Minibinder design against an L,D-transpeptidase domain protein

The target is an L,D-TPase catalytic domain-containing protein from Gammaproteobacteria incertae sedis, and the sequence shown may be just one domain of it.

Target sequence: MFNAHPLLHLLLYLVIFSAPAAAEQRSLLIDTEQLTLQVIEGTKTPLTLEQISIGRNGTTQEKVRFDKRTPLGHFKIAWITRDTPFQLFIGFDYPNRAVVDQALADKRIDRHTYQRIRKYLDAGQTPPQRTRLGGYLGIHGIGKGDPDIHATYNWTNGCIALTNEQVEQLAEWIEVGTPIEIR

The site is mostly loops, with some strand residues. It includes the aromatic side chains of F66, W79, F86, F89 and Y136, the neighbouring H140, N157 and C159, and the charged R65, D83 and R130. The binder is a helical miniprotein of 91 residues.

Starting binder: EDLKELIYYLLFRLFDDFDYEVVFLFIFMMNKKDDPGYEPSSSSRKFYNEFTKLIEAGNIEKAREFGKQYTAKLRKEYDNDDDDDDDDDDE

This is the structural model for those sequences.
Amino acid sequence: MFNAHPLLHLLLYLVIFSAPAAAEQRSLLIDTEQLTLQVIEGTKTPLTLEQISIGRNGTTQEKVRFDKRTPLGHFKIAWITRDTPFQLFIGFDYPNRAVVDQALADKRIDRHTYQRIRKYLDAGQTPPQRTRLGGYLGIHGIGKGDPDIHATYNWTNGCIALTNEQVEQLAEWIEVGTPIEIR
Amino acid sequence: EDLKELIYYLLFRLFDDFDYEVVFLFIFMMNKKDDPGYEPSSSSRKFYNEFTKLIEAGNIEKAREFGKQYTAKLRKEYDNDDDDDDDDDDE
């Protein structure tokens, strides 16, 4: 029992370090039919926000610039700022690789545009936000906007809008890299 | 800071059909952001400077009309151009 006891404690210590690493993965689920945003944490749903607003022309799997539609798909939070007229702006990684690959395949962009966007993505940089795919997408508050219009209409040009109270609640659950599914 | 807050307030009041491109132009310019994917074109920087001067001078109605002209120009360029990304390179 002598010299084996310290080695046993070391091995248990390493196993304990390995085991707890998986606990805090959070993601966002945005349901564009129910107009809800949920924080998902394992099997739990600690936050559900209702009566969100999306693009005034609905949703699309084939977004283009100026279509006023919210893109369906899988994204990540790329950046967060309070330097915005919207109380808080939570930016997506749009266009991402999946979007750009699909857009080439369905001819929304040509190969020159595809290669240009991929150059930024392959370098881990924000791609151009003004191509035919558009950009500037995220989740934000209404700022000084009209709460009654927000409650009544899908009014955005493609972003997901929350009340100011809702976006402040959401801010406590997110970070850069948080996965987002918009369905 | 007072001007920034006034401009942010006015963006919602002056533009009924406002594009996020214009909102982000102001975010980028007023906060001196440095992100290549969001960097405004030279024409966008010119618009920002002229629009801001109109607001500072109290010419709110002229600023509204100038903003409408700018957003219409952005949409016209998209609708007429089947090639993408005219902003980045010299051609």
């Amino acid at each position: 029992m002598f010299n084996a006891h310290p080695l046993l404690h070391l091995l248990l210590y390493l196993v304990i370090f390995s085991a707890p690493a998986a606990a805090e993965q959070r993601s966002l689920l945005i349901d564009t039919e129910q107009l809800t945003l949920q924080v998902i944490e394992g099997t739990k749903t600690p936050l559900t926000l209702e009566q969100i607003s999306i693009g005034r022309n609905g949703t699309t799997q084939e977004k283009v610039r100026f279509d006023k539609r919210t893109p369906l798909g899988h994204f990540k939070i790329a950046w967060i700022t309070r330097d915005t007229p919207f109380q808080l702006f939570i930016g997506f990684d749009y266009p991402n690789r999946a979007v750009v690959d699909q857009a080439l395949a369905d001819k929304r962009i040509d190969r020159h545009t595809y290669q240009r966007i991929r150059k930024y993505l392959d370098a881990g940089q924000t791609p151009p936000q003004r191509t035919r795919l558009g950009g500037y997408l995220g989740i934000h508050g209404i700022g000084k906007g009209d709460p009654d219009i927000h409650a009544t209409y899908n009014w955005t040009n493609g972003c997901i809008a929350l009340t100011n109270e809702q976006v402040e609640q959401l801010a406590e659950w997110i970070e850069v890299g948080t996965p987002i599914e918009i369905r | 800071e007072d001007l920034k807050e006034l401009i942010y307030y006015l963006l919602f009041r002056l533009f009924d059909d406002f594009d996020y491109e214009v909102v982000f132009l102001f975010i980028f310019m007023m906060n001196k952001k440095d992100d290549p994917g969001y960097e405004p074109s030279s024409s966008s920087r010119k618009f920002y400077n002229e629009f801001t001067k109109l607001i500072e001078a109290g010419n709110i109605e002229k600023a509204r009309e100038f903003g409408k002209q700018y957003t219409a120009k952005l949409r016209k360029e998209y609708d007429n151009d089947d090639d993408d990304d005219d902003d980045d390179d010299d051609e």

All structures and binding effects here come from computation, not experiment. Each mutant makes one replacement in the reference, the best design up to that point, and is compared with it.

S44->D, in the binder's third helix, is predicted to strengthen binding. The serine only grazes the target's R130, whereas aspartate forms a salt bridge with it, and the binder's L74 also comes to rest against that arginine. Pairing a negative charge with a nearby positive one is the likely benefit. This mutant becomes the reference, and D44 is carried forward.

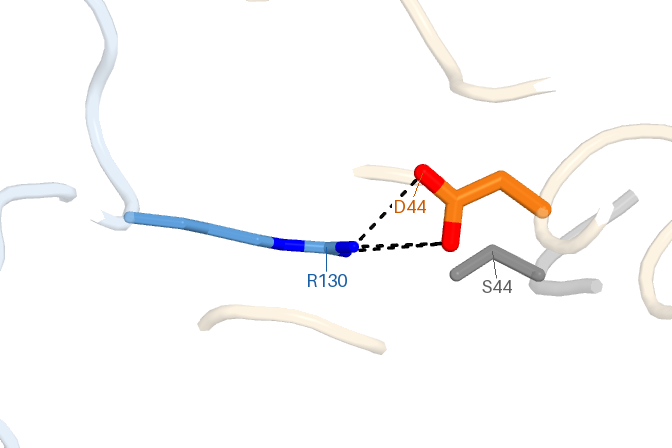
S44->D beside the target's R130, with the old side chain in gray, the new one in orange and target residues in blue. The close-ups each come from a single predicted structure, whose polar contacts are dashed; some don't hold up in repeat predictions, and the text doesn't count them.

Y20->Q, in the second helix, is predicted to weaken binding. The tyrosine lies against the target's F86, H140, N157 and C159 and hydrogen bonds to H140. Glutamine still touches N157 and finds a hydrogen bond to the backbone of the target's Y136, but gives up the other partners. A flexible amide seems a poor substitute for a ring that fills this space.

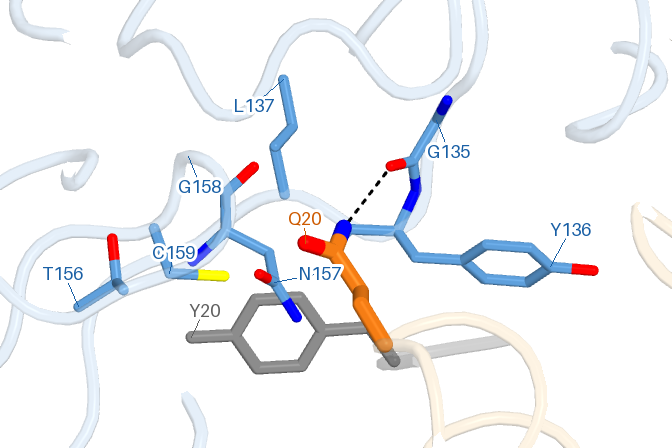
Y20->Q with the target's Y136, N157 and C159.

With Y38->I, in a binder loop, the prediction is weaker binding. The tyrosine hydrogen bonds to the target's W79 and Q129 and nestles among those two, T126 and Y136. Isoleucine touches only Q129. It is hydrophobic, but probably lacks the reach for this spot, and its side chain cannot hydrogen bond.

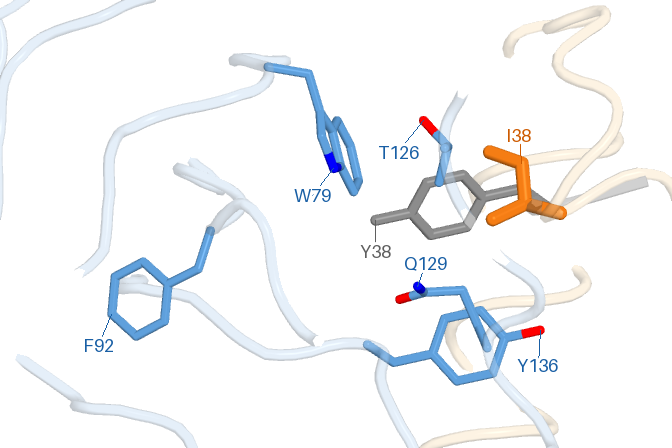
Y38->I with the target's W79, T126, Q129 and Y136.

E21->V, in the second helix, is predicted to weaken binding greatly. The glutamate forms salt bridges with both R65 and R130 of the target and also contacts F66 and Y136. Valine retains only the Y136 contact. Leaving two arginines without this acidic partner likely accounts for much of the loss.

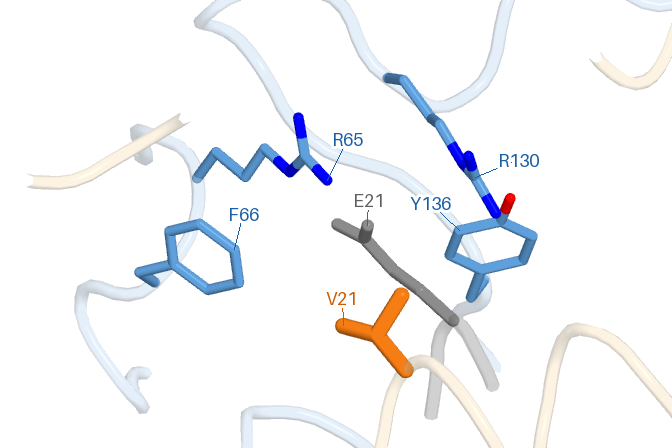
E21->V with the target's R65, F66, R130 and Y136.

Y20->N is expected to weaken binding. Asparagine touches and hydrogen bonds to the target's N157, but does not reach F86, H140 or C159 as tyrosine does. The binder's D19 also loses its own hydrogen bond to N157. As with glutamine, a new polar contact apparently cannot repay the loss of the ring and its bond to H140.

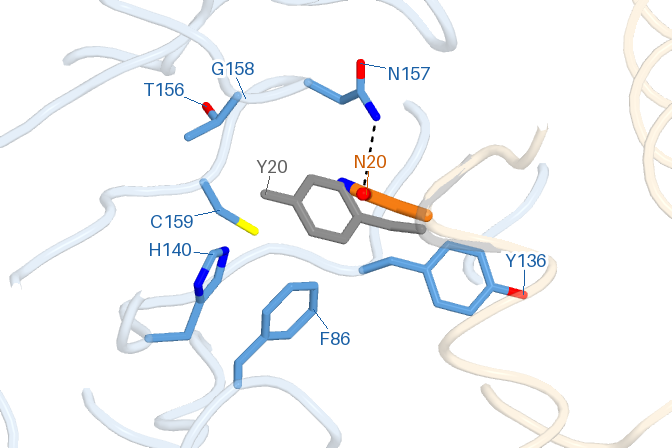
Y20->N with the target's F86, H140, N157 and C159.

For E21->A, predicted binding weakens, though less than with valine. Alanine likewise loses both salt bridges and keeps only the target's Y136, which again points to the value of the charge. Their direct contacts do not explain the gap between the two mutants. One possibility is that alanine suits a helix better than the beta-branched valine.

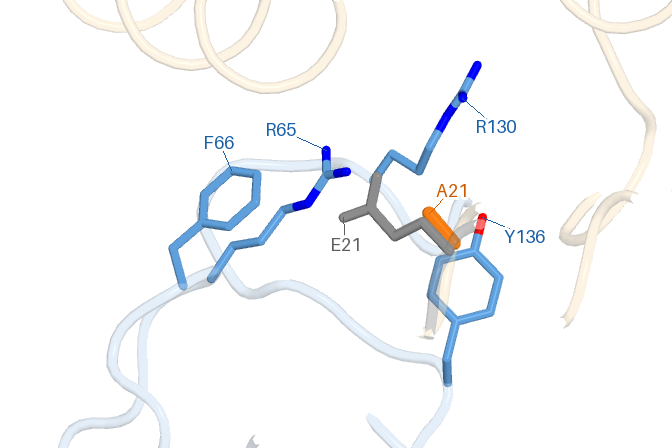
E21->A with the target's R65, F66, R130 and Y136.

D35->E, in the same loop as the binder's Y38, leaves predicted binding about the same. Both acids hydrogen bond to the target's T126, although glutamate does not lie as snugly against it. With that bond preserved, the extra length seems to be tolerated. The reference keeps D35.

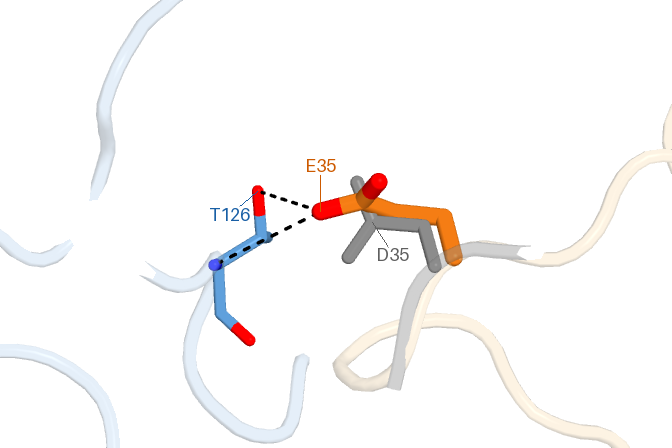
D35->E beside the target's T126.

I27->Q, in the second helix, is predicted to weaken binding. Isoleucine rests on the target's T84 and P85, and glutamine trades those contacts for a hydrogen bond to the backbone of the target's D83. Elsewhere, the binder's D35 lets go of T126. The threonine methyl group and proline ring probably suit a nonpolar neighbour better.

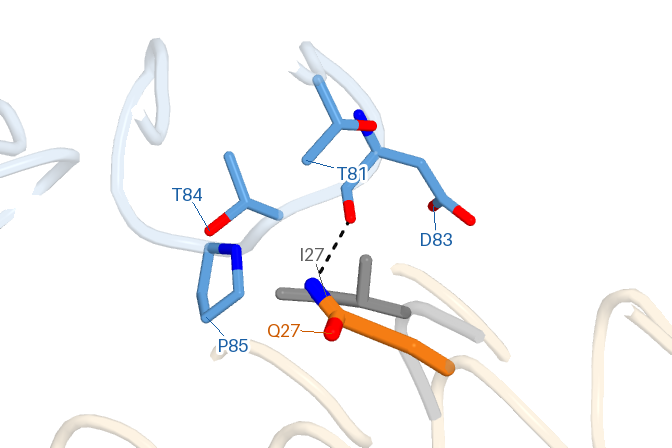
I27->Q with the target's D83, T84 and P85.

The replacement F24->M, also in the second helix, weakens binding in the prediction. Phenylalanine sits among the target's W79, F89 and Y136, while methionine keeps only the last two. The binder shifts on the target, and its Y20 loses contact with F86. A rigid, flat ring may hold this aromatic cluster in register better than a flexible chain does.

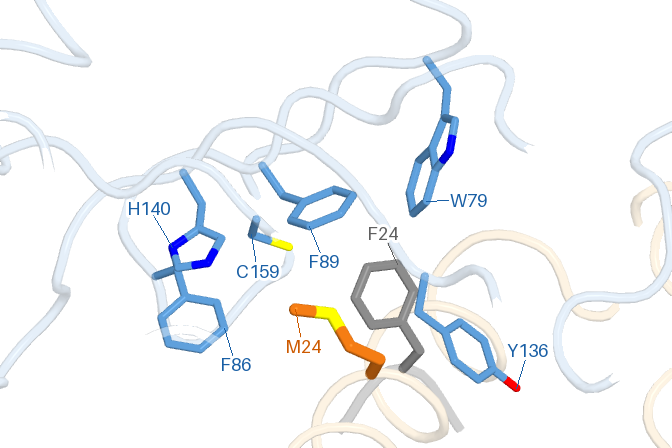
F24->M with the target's W79, F86, F89 and Y136.

E21->R is predicted to weaken binding greatly. The complex can no longer be modelled with confidence, so there are no reliable new contacts to describe. The replacement would put a positive charge where glutamate bridges the target's R65 and R130, making repulsion a plausible cause.

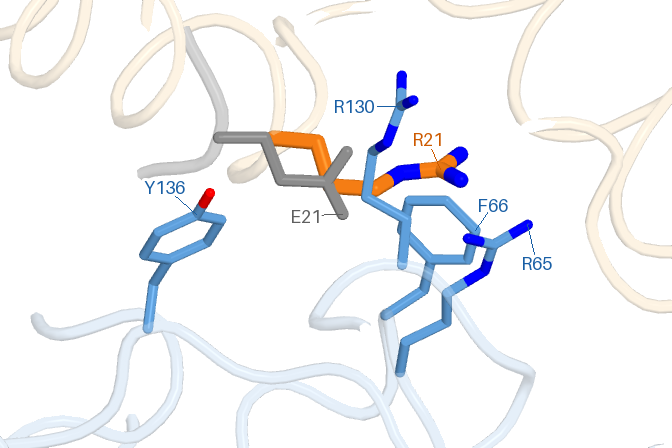
E21->R with the target's R65, F66, R130 and Y136.

P36->D, in the binder loop, is expected to weaken binding. Proline touches the target's Y120 and Q125. Aspartate loses both and makes a backbone-to-backbone hydrogen bond with the target's T126, while the flanking D35 and G37 of the binder lose their bonds to that residue. Proline restricts backbone motion, so it may help hold the loop in a shape that serves its neighbours.

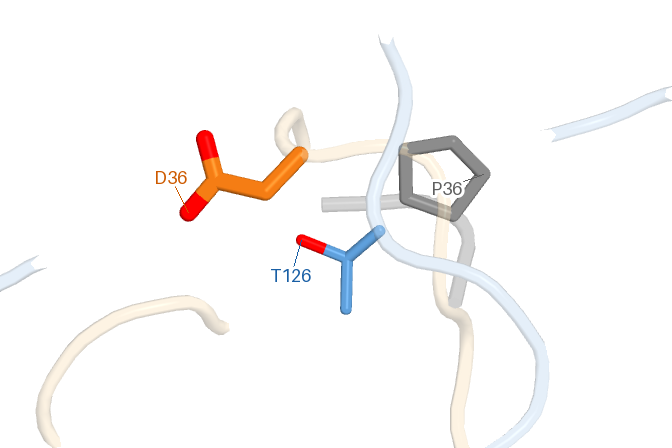
P36->D beside the target's T126, with the old binder laid onto the new pose.

With K4->L, near the start of the first helix, predicted binding weakens. Lysine forms a salt bridge with the target's D83, whereas leucine makes no consistent contact with the target. The value of this position seems to lie in its charge, and a hydrophobic side chain finds nothing to settle against.

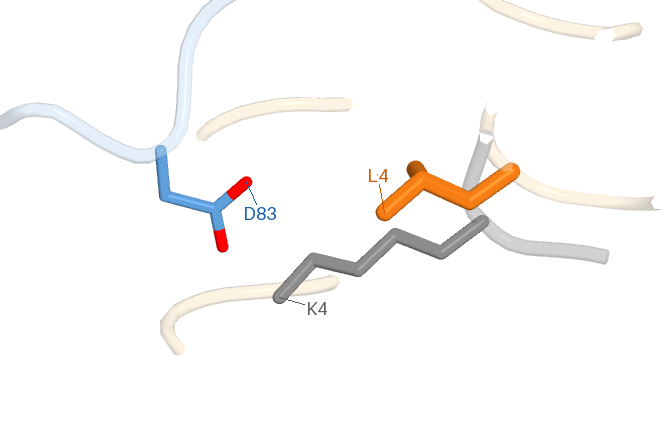
K4->L beside the target's D83.

Y78->F, in the fourth helix, is predicted to weaken binding. Either ring contacts the target's R65, F66 and R132, but only tyrosine can hydrogen bond to the backbone of R65. Since the replacement removes just the hydroxyl, that bond is the likeliest explanation, although a few contacts elsewhere also change.

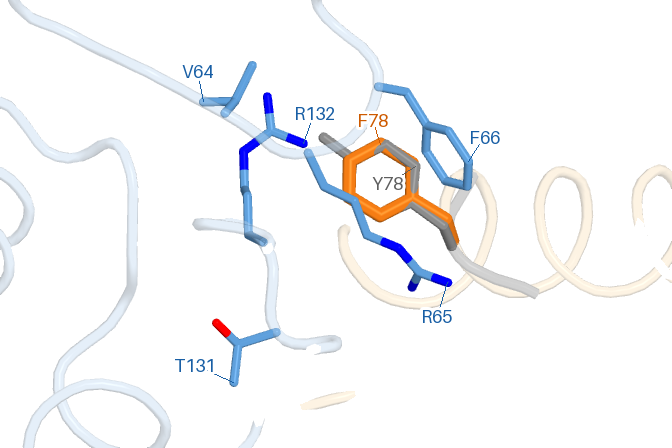
Y78->F with the target's R65, F66 and R132.

P36->I gives weaker predicted binding. Isoleucine touches the target's W79 in place of Y120 and Q125, and the binder's D35 again loses its hold on T126. An acidic and a hydrophobic replacement thus disturb the same contacts, which supports the idea that proline's shape matters here.

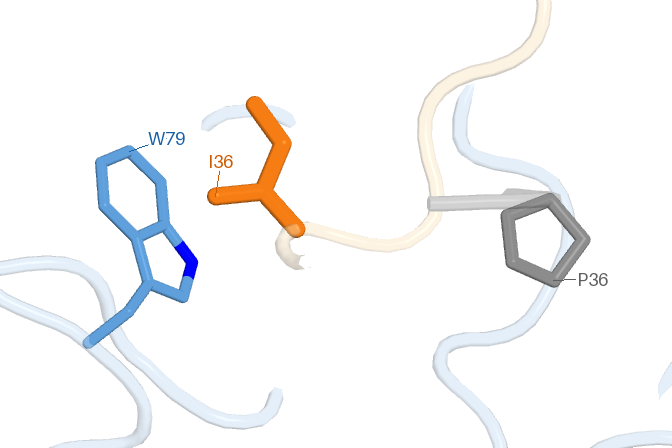
P36->I beside the target's W79, with the old binder laid onto the new pose.

F12->N, in the first helix, is predicted to strengthen binding. Phenylalanine lies against the target's F86, K144 and G145. Asparagine keeps the K144 contact and hydrogen bonds to the backbone of P85, I142 and G145, while the binder's Y20 gains a contact with the target's Y136. These loops offer polar backbone groups that a small amide can satisfy and a phenyl ring cannot, which probably explains the gain. This mutant becomes the reference, carrying both N12 and D44.

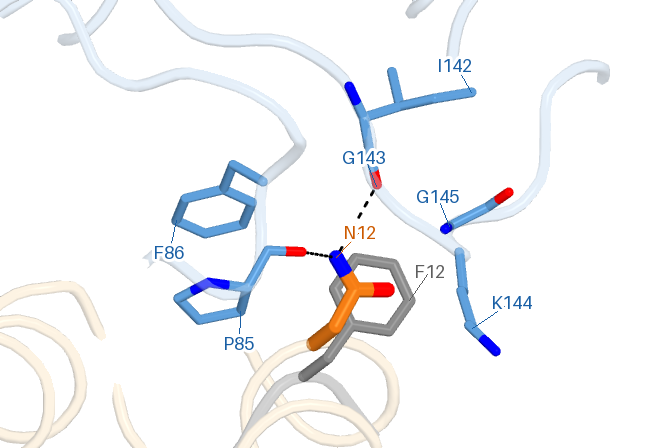
F12->N with the target's P85, F86, I142, K144 and G145.

Y38->S is predicted to weaken binding. Serine only brushes the target's T126 and Q129, losing tyrosine's hydrogen bonds and its contacts with W79 and Y136. Serine has a hydroxyl, but apparently too close to the backbone to reach the same partners. Together with the isoleucine mutant, this suggests that neither a hydroxyl nor hydrophobic bulk is enough alone.

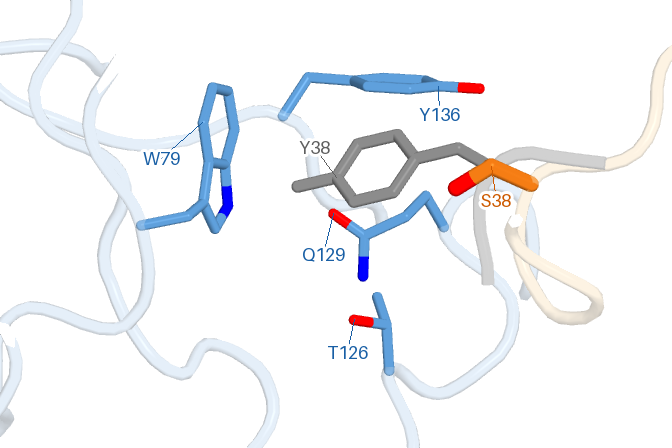
Y38->S with the target's W79, T126, Q129 and Y136.

The best design overall carries S44->D and F12->N. It is predicted to bind far more strongly than the starting binder, and its interface is modelled with confidence.

Final binder: EDLKELIYYLLNRLFDDFDYEVVFLFIFMMNKKDDPGYEPSSSDRKFYNEFTKLIEAGNIEKAREFGKQYTAKLRKEYDNDDDDDDDDDDE

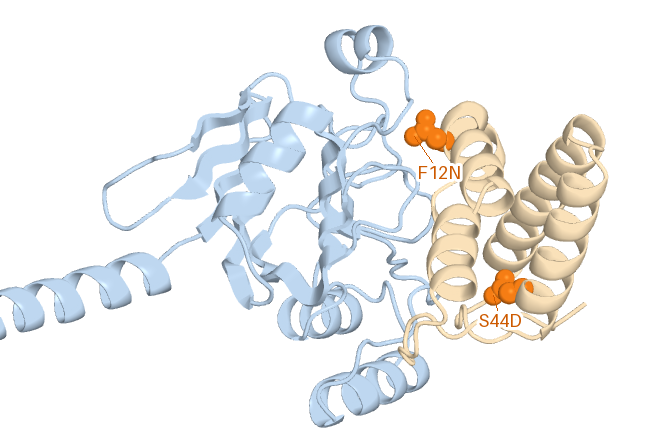
The final complex, with the target in pale blue, the binder in pale orange and the side chains that differ from the start as orange spheres.

For this target, the predictions favor a binder that complements the site's charges. Binder position 21 matters most among those tested, with a glutamate bridging the target's R65 and R130. An aspartate at 44 gives R130 another partner, and a lysine at 4 pairs with the target's D83.

They also favor aromatic rings at binder positions 20, 24, 38 and 78: tyrosine reaching the target's H140, phenylalanine among W79, F89 and Y136, tyrosine bonding to W79 and Q129, and tyrosine bonding to the backbone of R65. Position 27 does better with isoleucine against the target's T84 and P85, and position 12 with asparagine facing the loop backbone. In the binder's own loop, proline is preferred at 36, while either acid serves at 35.

The predictions disfavor losing or reversing the charge at binder position 21, losing the charge at 4, replacing those four rings or the proline, and removing the hydroxyl at 78. A new hydrogen bond is no guarantee of improvement: amides at 20 and 27 each gain one but give up close packing, and both are predicted to bind more weakly.